# Designing a minibinder against an archaeal acylphosphatase

An exposed aromatic ring surrounded by charged side chains poses a double problem: a binder has to cover the ring while accommodating polar groups that are otherwise content in water. This site, on acylphosphatase from a Candidatus Woesearchaeota archaeon, was of that kind. A phenylalanine sat in a glycine-containing loop that led into a helix, with several arginines and an aspartate nearby.

Target sequence: MKCTHLIVSGRVQGVFFRANVRDKALQLRLKGYAKNLESGDVEVVAEGDEKKINELVDFIKKGPGIASVTGVQVKHKEPESFKNFEVRR

Starting minibinder, 89 residues: QSKSLLEKLREILRILRKNNDDDKFIKMKDQIRDPNVKTVTVRVDGRTFSLSKDELVRNKDKLIEEAESQAKTEEDKGLAEFLKMLLRQ

Modelled complex:
């Protein structure tokens, strides 16, 4: 089990980005959350299989839906044992 | 009436984007995908929208085509993508 912390920059708020990330994460059986930051970025925490986390990161980099992703900062994080994947406020 | 339905969807989109309301978008998708649901209900800004699921699913390609063909503003362009995210799986 791995846990990854992402800061996603671009046109990522007001474009259902968090909803699209949640939908993909659930398909990949990942846990964690997606949260809008005051900076205009989105924070994503994904926990689960490393290969599936990499698939989620690739999905995010493409800019799902009407989102436009210009940057992704990636850090490793200690697992928190999340129970679901949620859109967090 | 697909024009009336499209106008309702455009208003829903406008409100959901204004409010960063990914949760309501997720609830709409969940209702569409639930085989037991007949009516998609959205409550936003004190308003309630009720949409026939059968009309949405039966007319999905037509609604998307109408949104694409009638796009004259950035708001109109976003409607087609919203419908794709909502109705295509």
């Amino acid at each position: 089990m791995k846990c990854t912390h992402l800061i996603v920059s671009g046109r990522v708020q007001g474009v259902f980005f968090r909803a699209n990330v949640r939908d993909k994460a659930l398909q990949l059986r990942l846990k964690g959350y997606a949260k809008n930051l005051e900076s205009g970025d989105v924070e994503v925490v994904a926990e689960g299989d490393e290969k599936k986390i990499n698939e989620l990161v690739d999905f995010i980099k493409k800019g799902p839906g009407i989102a436009s992703v210009t940057g992704v900062q990636v850090k490793h994080k200690e697992p928190e044992s999340f129970k679901n994947f949620e859109v967090r406020r | 009436q697909s024009k009336s339905l499209l106008e309702k969807l455009r208003e829903i989109l406008r409100i959901l984007r204004k409010n960063n309301d990914d949760d309501k978008f997720i609830k709409m998708k969940d209702q569409i995908r639930d085989p037991n649901v007949k009516t998609v209900t959205v409550r936003v800004d004190g308003r309630t929208f009720s949409l026939s699921k059968d009309e949405l699913v039966r007319n999905k390609d037509k609604l998307i085509e109408e949104a694409e063909s009638q796009a004259k503003t950035e708001e109109d362009k976003g409607l087609a993508e919203f419908l794709k995210m909502l109705l295509r799986q």

All structures and binding effects described here were computed, and none was measured.

In the starting model, binder L13, L16, R17, F25, F82 and M85 gathered around target F16. Binder N20 and D22 hydrogen-bonded to the target backbone, and the binder's second helix ran past target A19, R22 and D23. Every change below was made to the binder, on the best design so far, called the current lead.

## Trial 1: F25→A

F25→A ranked lower than the starting design. The phenylalanine, in helix 2, had touched both target F16 and A19, whereas alanine reached only F16. A new salt bridge between binder E74 and target R11 did not compensate, probably because removing the ring left part of the nonpolar interface unfilled.

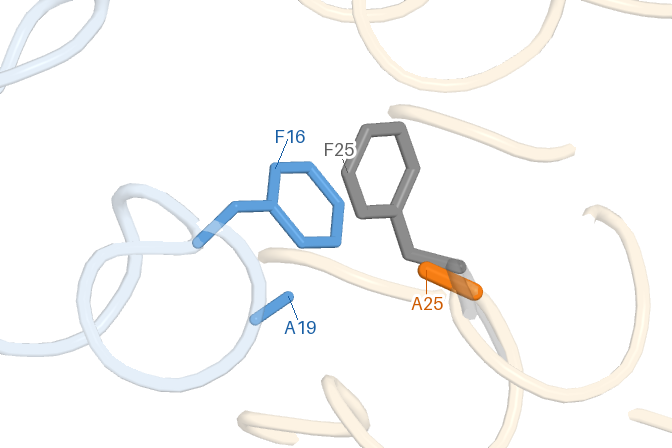
F25→A is shown with target F16 and A19, with the old side chain in gray, the new one in orange and target residues in blue. Here and below, any dashes link polar atoms that lie close in one sampled model; the text follows the consensus of the predictions, so the two can differ.

## Trial 2: I26→M

With I26→M, predicted affinity fell. Isoleucine, also in helix 2, had rested against target A19 and R22. Methionine kept both and extended to V87, so the extra reach brought no net benefit. A long, flexible side chain may have suited this spot less well than a compact, branched one.

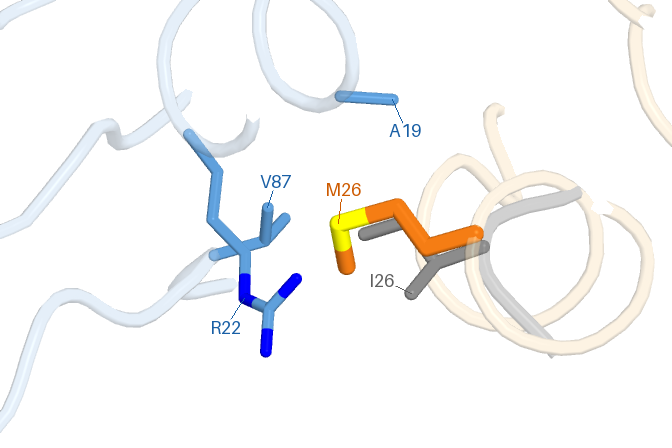
I26→M is shown beside target A19, R22 and V87.

## Trial 3: Q1→S/D23→E

Q1→S/D23→E scored above the starting design, and the pair became the current lead. Position 1 made no lasting target contact with either residue. In helix 2, glutamate preserved the aspartate's salt bridge to target R89 and also lay against target V87. Its extra methylene offered a plausible explanation, although neither change was tested alone.

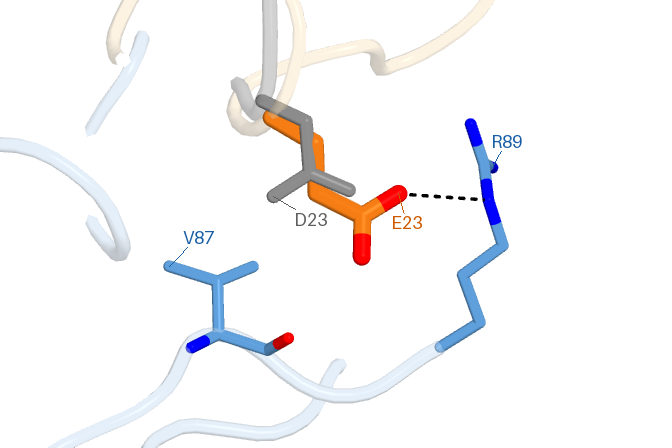
D23→E is shown with target V87 and R89.

## Trial 4: K29→M

The modelled interface improved with K29→M, which was carried forward. The lysine in helix 2 had formed a salt bridge with target D23, while methionine had no stable target contact. Elsewhere, binder F82 gained contact with target V15 and I66, binder E23 settled against target R89, and binder M85 left target F16. The benefit may have come from this repacking, and an exposed salt bridge can be worth little when water competes for both charges.

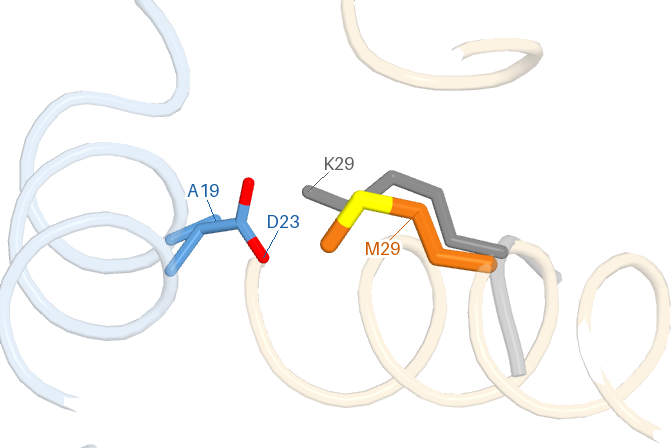
K29→M is shown near target A19 and D23.

## Trial 5: R17→M

R17→M scored below the current lead. The arginine in helix 1 had lain against target F16 and hydrogen-bonded to the backbone of G14, despite sitting near the like charge of target R11. Methionine kept the F16 contact but lost the bond, and binder E81 parted from target I66. The hydrogen bond apparently mattered more than relief from repulsion.

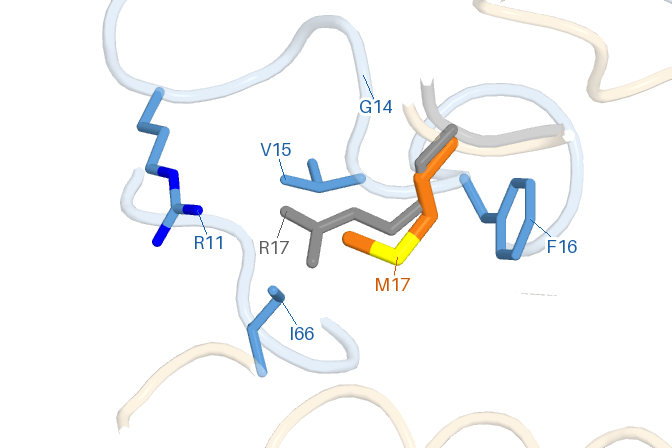
R17→M is shown among target R11, G14, V15, F16 and I66.

## Trial 6: D22→R

Predicted affinity fell sharply with D22→R. The aspartate in helix 2 had touched target F16, R18 and A19, accepted hydrogen bonds from the backbone of R18 and A19, and formed a salt bridge with R18. The variant could not be placed reliably, so its contacts were unknown. A carboxylate suits the free backbone NH groups at the start of a helix, whereas arginine cannot accept those bonds and would probably repel target R18.

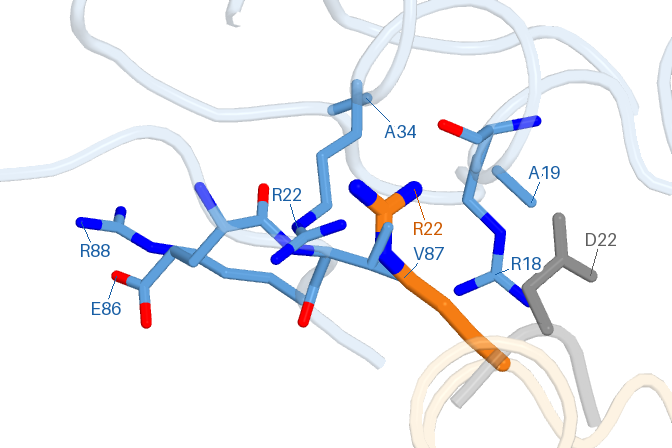
D22→R, laid onto the earlier design's pose, is shown with target residues including R18, A19 and R22.

## Trial 7: R17→L

R17→L ranked far lower than the current lead. Leucine touched target V15 as well as F16, but it could not replace the arginine's hydrogen bond to G14. Binder L13 also lost target F16, and binder E81 lost target I66. The shorter, branched side chain seemed to disturb its neighbours as well as removing a polar anchor.

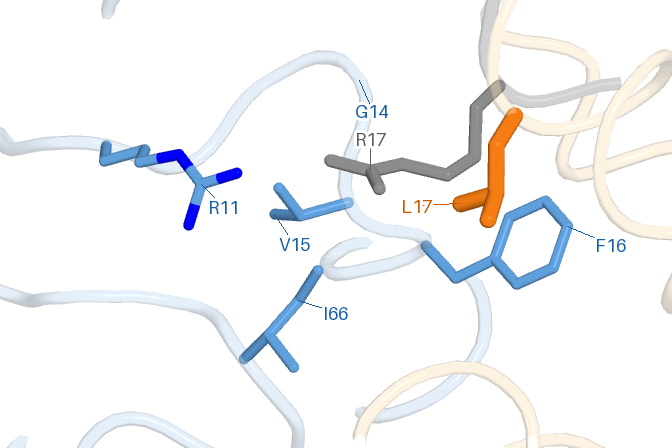
R17→L is shown with target R11, G14, V15, F16 and I66.

## Trial 8: R17→I/K77→E

The modelled interface deteriorated greatly under R17→I/K77→E. Isoleucine retained contact with target F16 and gave up the bond to G14. Position 77, in helix 4, stayed clear of the target before and after. The earlier trials made position 17 the likelier cause, though an effect of the charge reversal could not be excluded.

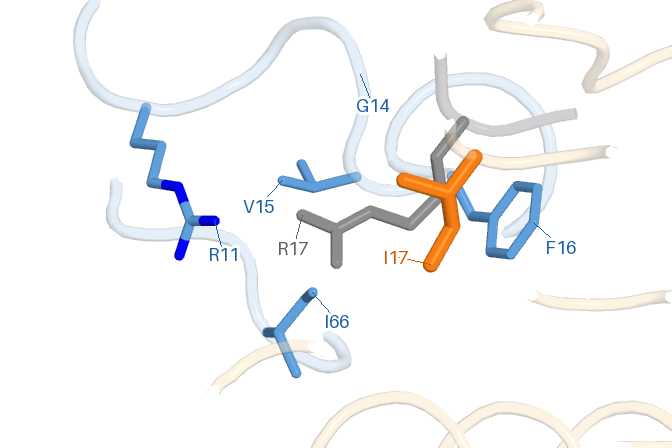
R17→I is shown alongside target R11, G14, V15, F16 and I66.

## Trial 9: F25→I

F25→I brought a large fall in predicted affinity. Isoleucine met target F16 and A19 just as phenylalanine had, but binder R17 lost its hydrogen bond to target G14, and binder N20 lost its backbone bond to target R18. A branched side chain in place of the flat ring may have shifted the binder enough to strain this polar network.

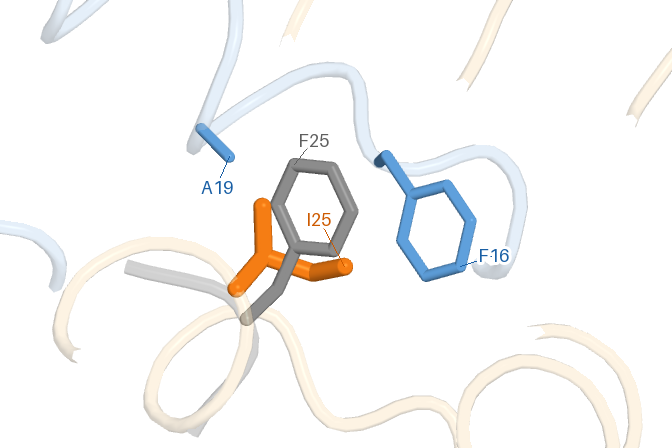
F25→I is shown next to target F16 and A19.

## Trial 10: L16→F/R17→E

L16→F/R17→E scored far below the current lead. Both helix 1 positions still touched target F16, but glutamate could not donate the arginine's hydrogen bond to G14. Binder N20 lost its bonds to target G14 and R18, and binder D22 lost its bond to the R18 backbone. Any attraction between the new acid and target R11 did not rescue the design, and the larger ring's share of the loss could not be separated out.

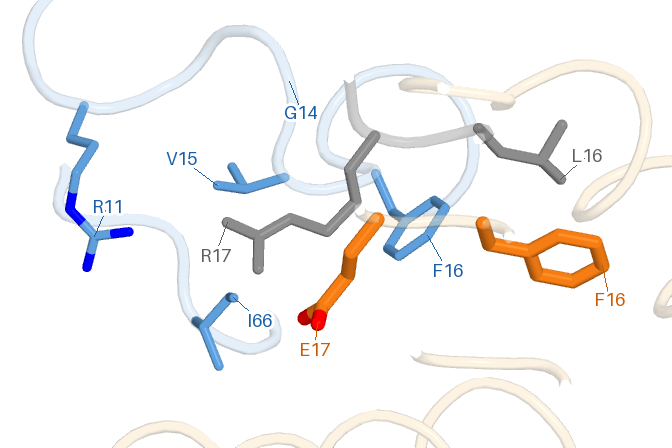
L16→F and R17→E are shown with target R11, G14, V15, F16 and I66.

## Trial 11: F25→Q

With F25→Q, the design ranked far lower. No dependable binding arrangement emerged, so there were no new contacts to compare. The phenylalanine had covered target F16 and A19, and a polar amide was probably a poor match for that surface. Together with alanine and isoleucine, this suggested a need for both ring shape and nonpolar character.

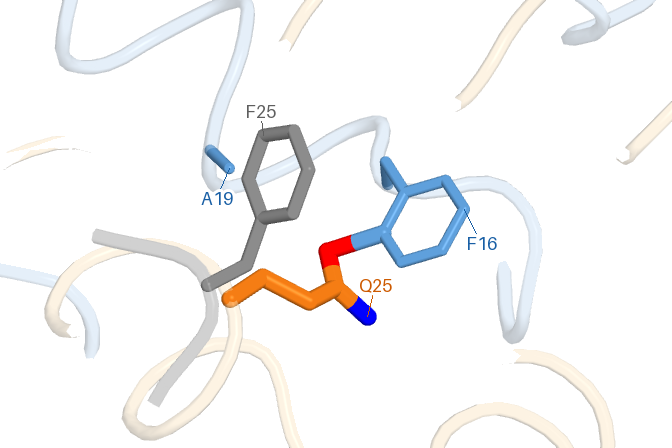
F25→Q is shown beside target F16 and A19.

## Trial 12: M85→Y

Predicted affinity fell with M85→Y. In the current lead, this helix 4 methionine lay against target A19 and N20. Tyrosine hydrogen-bonded to the A19 backbone and touched target N20 and D23. The new bond may not have repaid the cost of taking a hydroxyl out of water and fitting a rigid ring where a pliable chain had been.

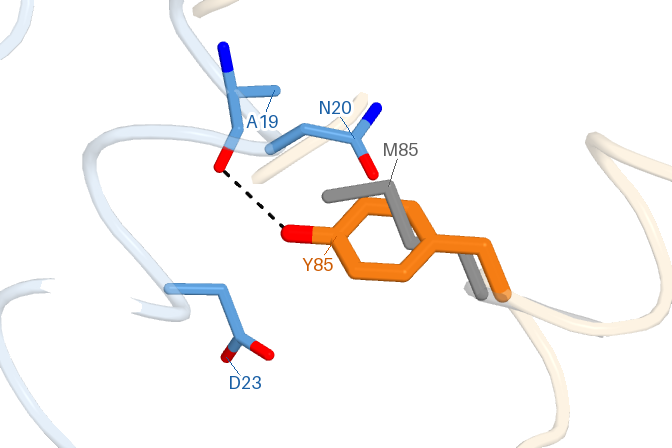
M85→Y is shown with target A19, N20 and D23.

## Trial 13: R17→E/E23→D

R17→E/E23→D made the modelled interface deteriorate severely. Position 17 again lost its bond to target G14, while the shorter acid at binder position 23 only grazed target R89, its former salt-bridge partner. Binder N20 lost its backbone bond to target R18, and binder D22 lost its bonds to the R18 and A19 backbone. The resemblance to trial 10 pointed toward R17→E, but either change could have contributed.

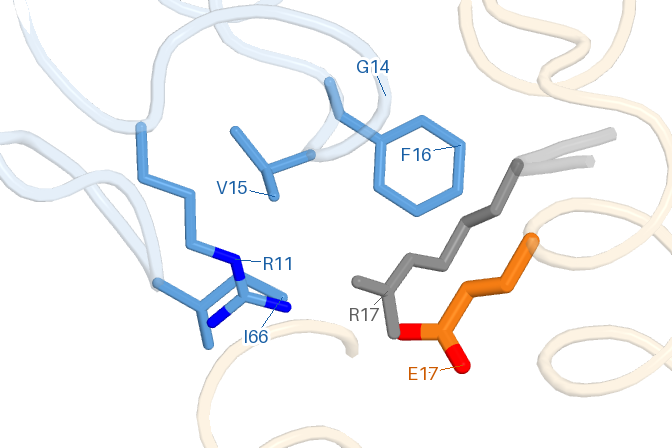
R17→E is shown among target R11, G14, V15, F16 and I66.

## Trial 14: L13→Y

L13→Y ranked lower than the current lead. Both leucine and tyrosine touched target F16 from helix 1, but with tyrosine present, binder F82 lost target V15 and I66. The bulkier side chain may have crowded the cluster around F16, undoing packing that had appeared in trial 4.

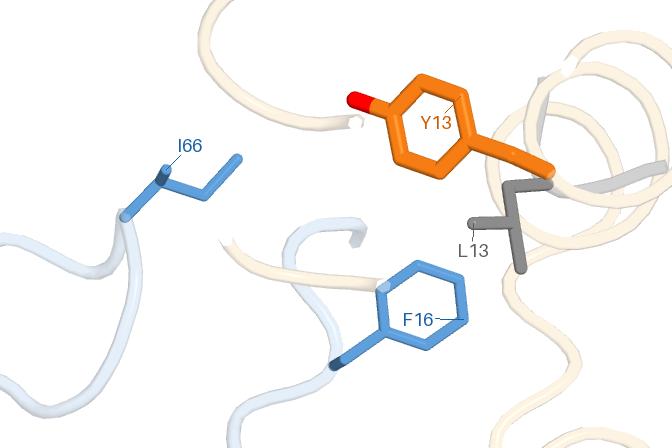
L13→Y is shown near target F16 and I66.

## Trial 15: I26→F

I26→F scored far below the current lead. In that lead, isoleucine touched target A19, R22 and V87, and phenylalanine met the same residues, while binder E23 lost some contact with target R89. These contacts did not explain so large a drop, but the result agreed with methionine in suggesting limited room.

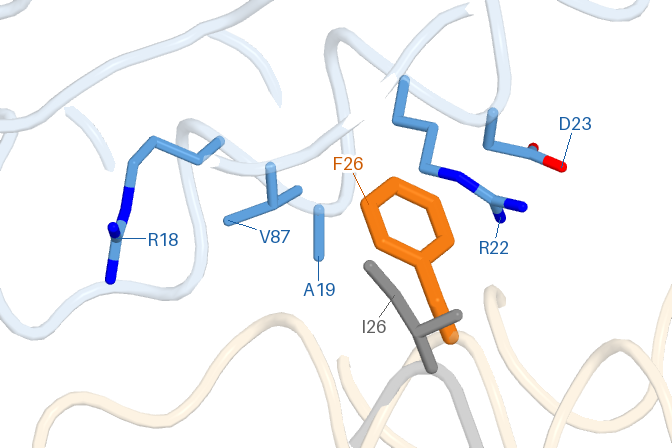
I26→F is shown with target R18, A19, R22, D23 and V87.

## Trial 16: I26→V

Predicted affinity rose with I26→V, and this design became the current lead. Valine kept target A19 and R22 but no longer reached V87. Binder R88 gained contact with target Q27, and binder M29 with target D23, while binder E81 lost target I66. Valine retains isoleucine's branching with one carbon fewer, which may have let helix 2 sit more comfortably. That reading also fitted the losses with methionine and phenylalanine.

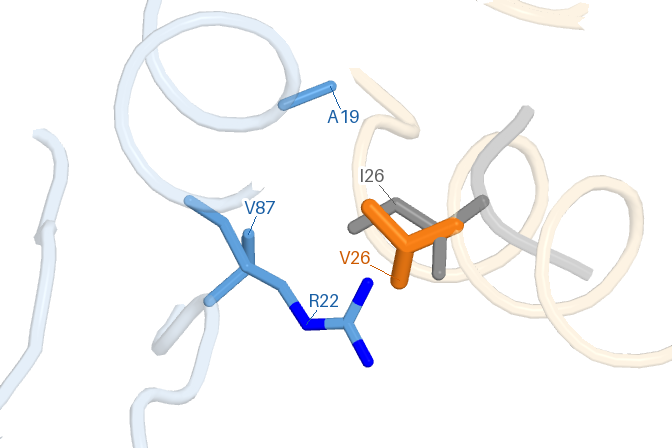
I26→V is shown beside target A19, R22 and V87.

## Trial 17: K62→R

K62→R left predicted affinity essentially unchanged, and the current lead was kept. Neither side chain engaged the target from this position in helix 3. The change preserved a positive charge away from the interface, so it had little obvious means of affecting binding.

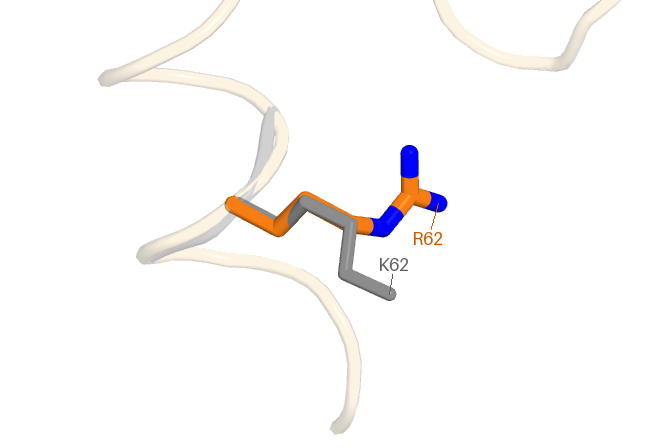
K62→R is shown with no target residue close enough to be drawn.

## Trial 18: R47→K

R47→K ranked about level with the current lead and was not adopted. Position 47, in the binder's second strand, made no persistent target contact as arginine or lysine. Either basic residue appeared to serve there.

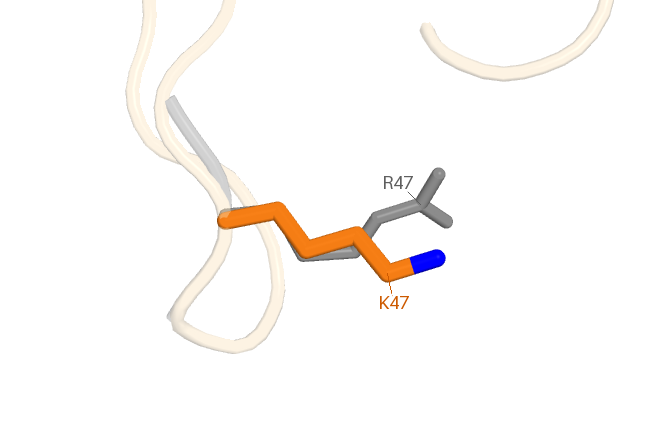
R47→K is shown, with no target residue near enough to appear.

## Trial 19: L16→I

The modelled interface deteriorated with L16→I. Isoleucine touched target F16 as leucine had, but binder F82 lost contact with target V15. The two side chains have the same size, so moving the branch closer to the backbone may have altered the fit or made helix 1 less favorable.

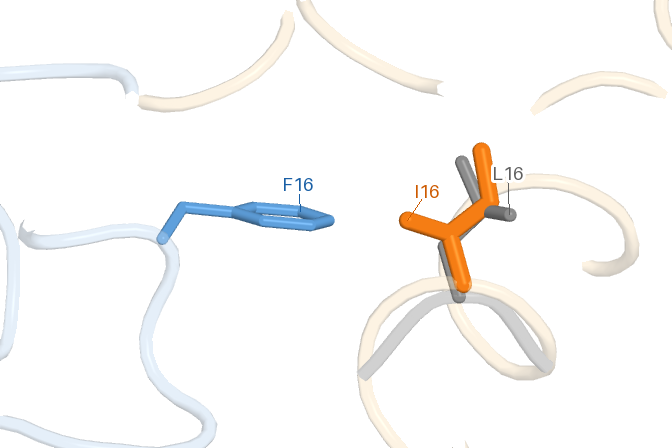
L16→I is shown with target F16.

## The final design

The best design was that of trial 16, carrying Q1→S/D23→E/I26→V/K29→M. It ranked far higher than the starting design, and its interface was predicted with confidence. In its final model, binder E23 paired with target R18 instead of R89, binder D30 with target R22, and binder R33 and R88 with target D23.

Final sequence: SSKSLLEKLREILRILRKNNDDEKFVKMMDQIRDPNVKTVTVRVDGRTFSLSKDELVRNKDKLIEEAESQAKTEEDKGLAEFLKMLLRQ

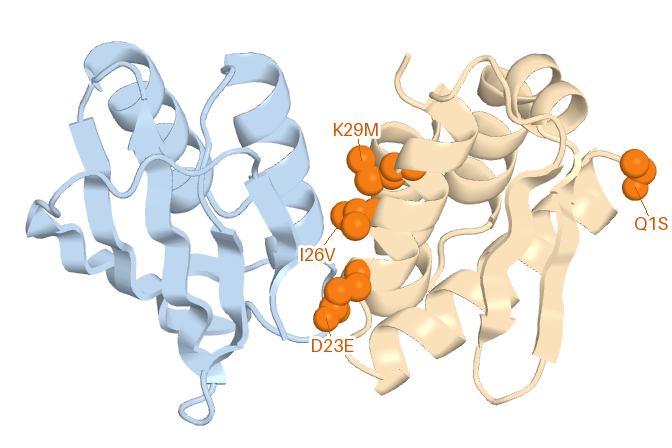
The whole final complex is shown with the target in pale blue, the binder in pale orange and the side chains that differ from the start as orange spheres.

## What this target wants from a binder

The predictions favored a closely fitted nonpolar cradle for target F16, built from leucines at binder positions 13 and 16 and phenylalanines at 25 and 82. The ring at 25 outperformed small, branched and polar replacements. Position 82 was never varied, so its role rested on contacts alone.

They also favored polar anchors to the target backbone. Binder R17 reached target G14, and every design lacking it ranked lower, despite its closeness to target R11. Binder D22 capped the target helix at R18 and A19 and paired with the charge of R18, supported by the hydrogen bonds of binder N20.

Along the target helix, the models preferred a small, branched valine at binder position 26 and methionine at 29 and 85. Glutamate at 23 was part of a favorable pair of changes and lay within reach of target arginines.

The changes to avoid, by these predictions, were a positive charge at binder position 22, loss of the arginine at 17 or the ring at 25, added bulk at 13, 26 or 85, and isoleucine at 16. An extra contact was no guarantee of a higher rank, and the predictions generally favored side chains that fitted without disturbing the backbone hydrogen bonds or the packing around target F16.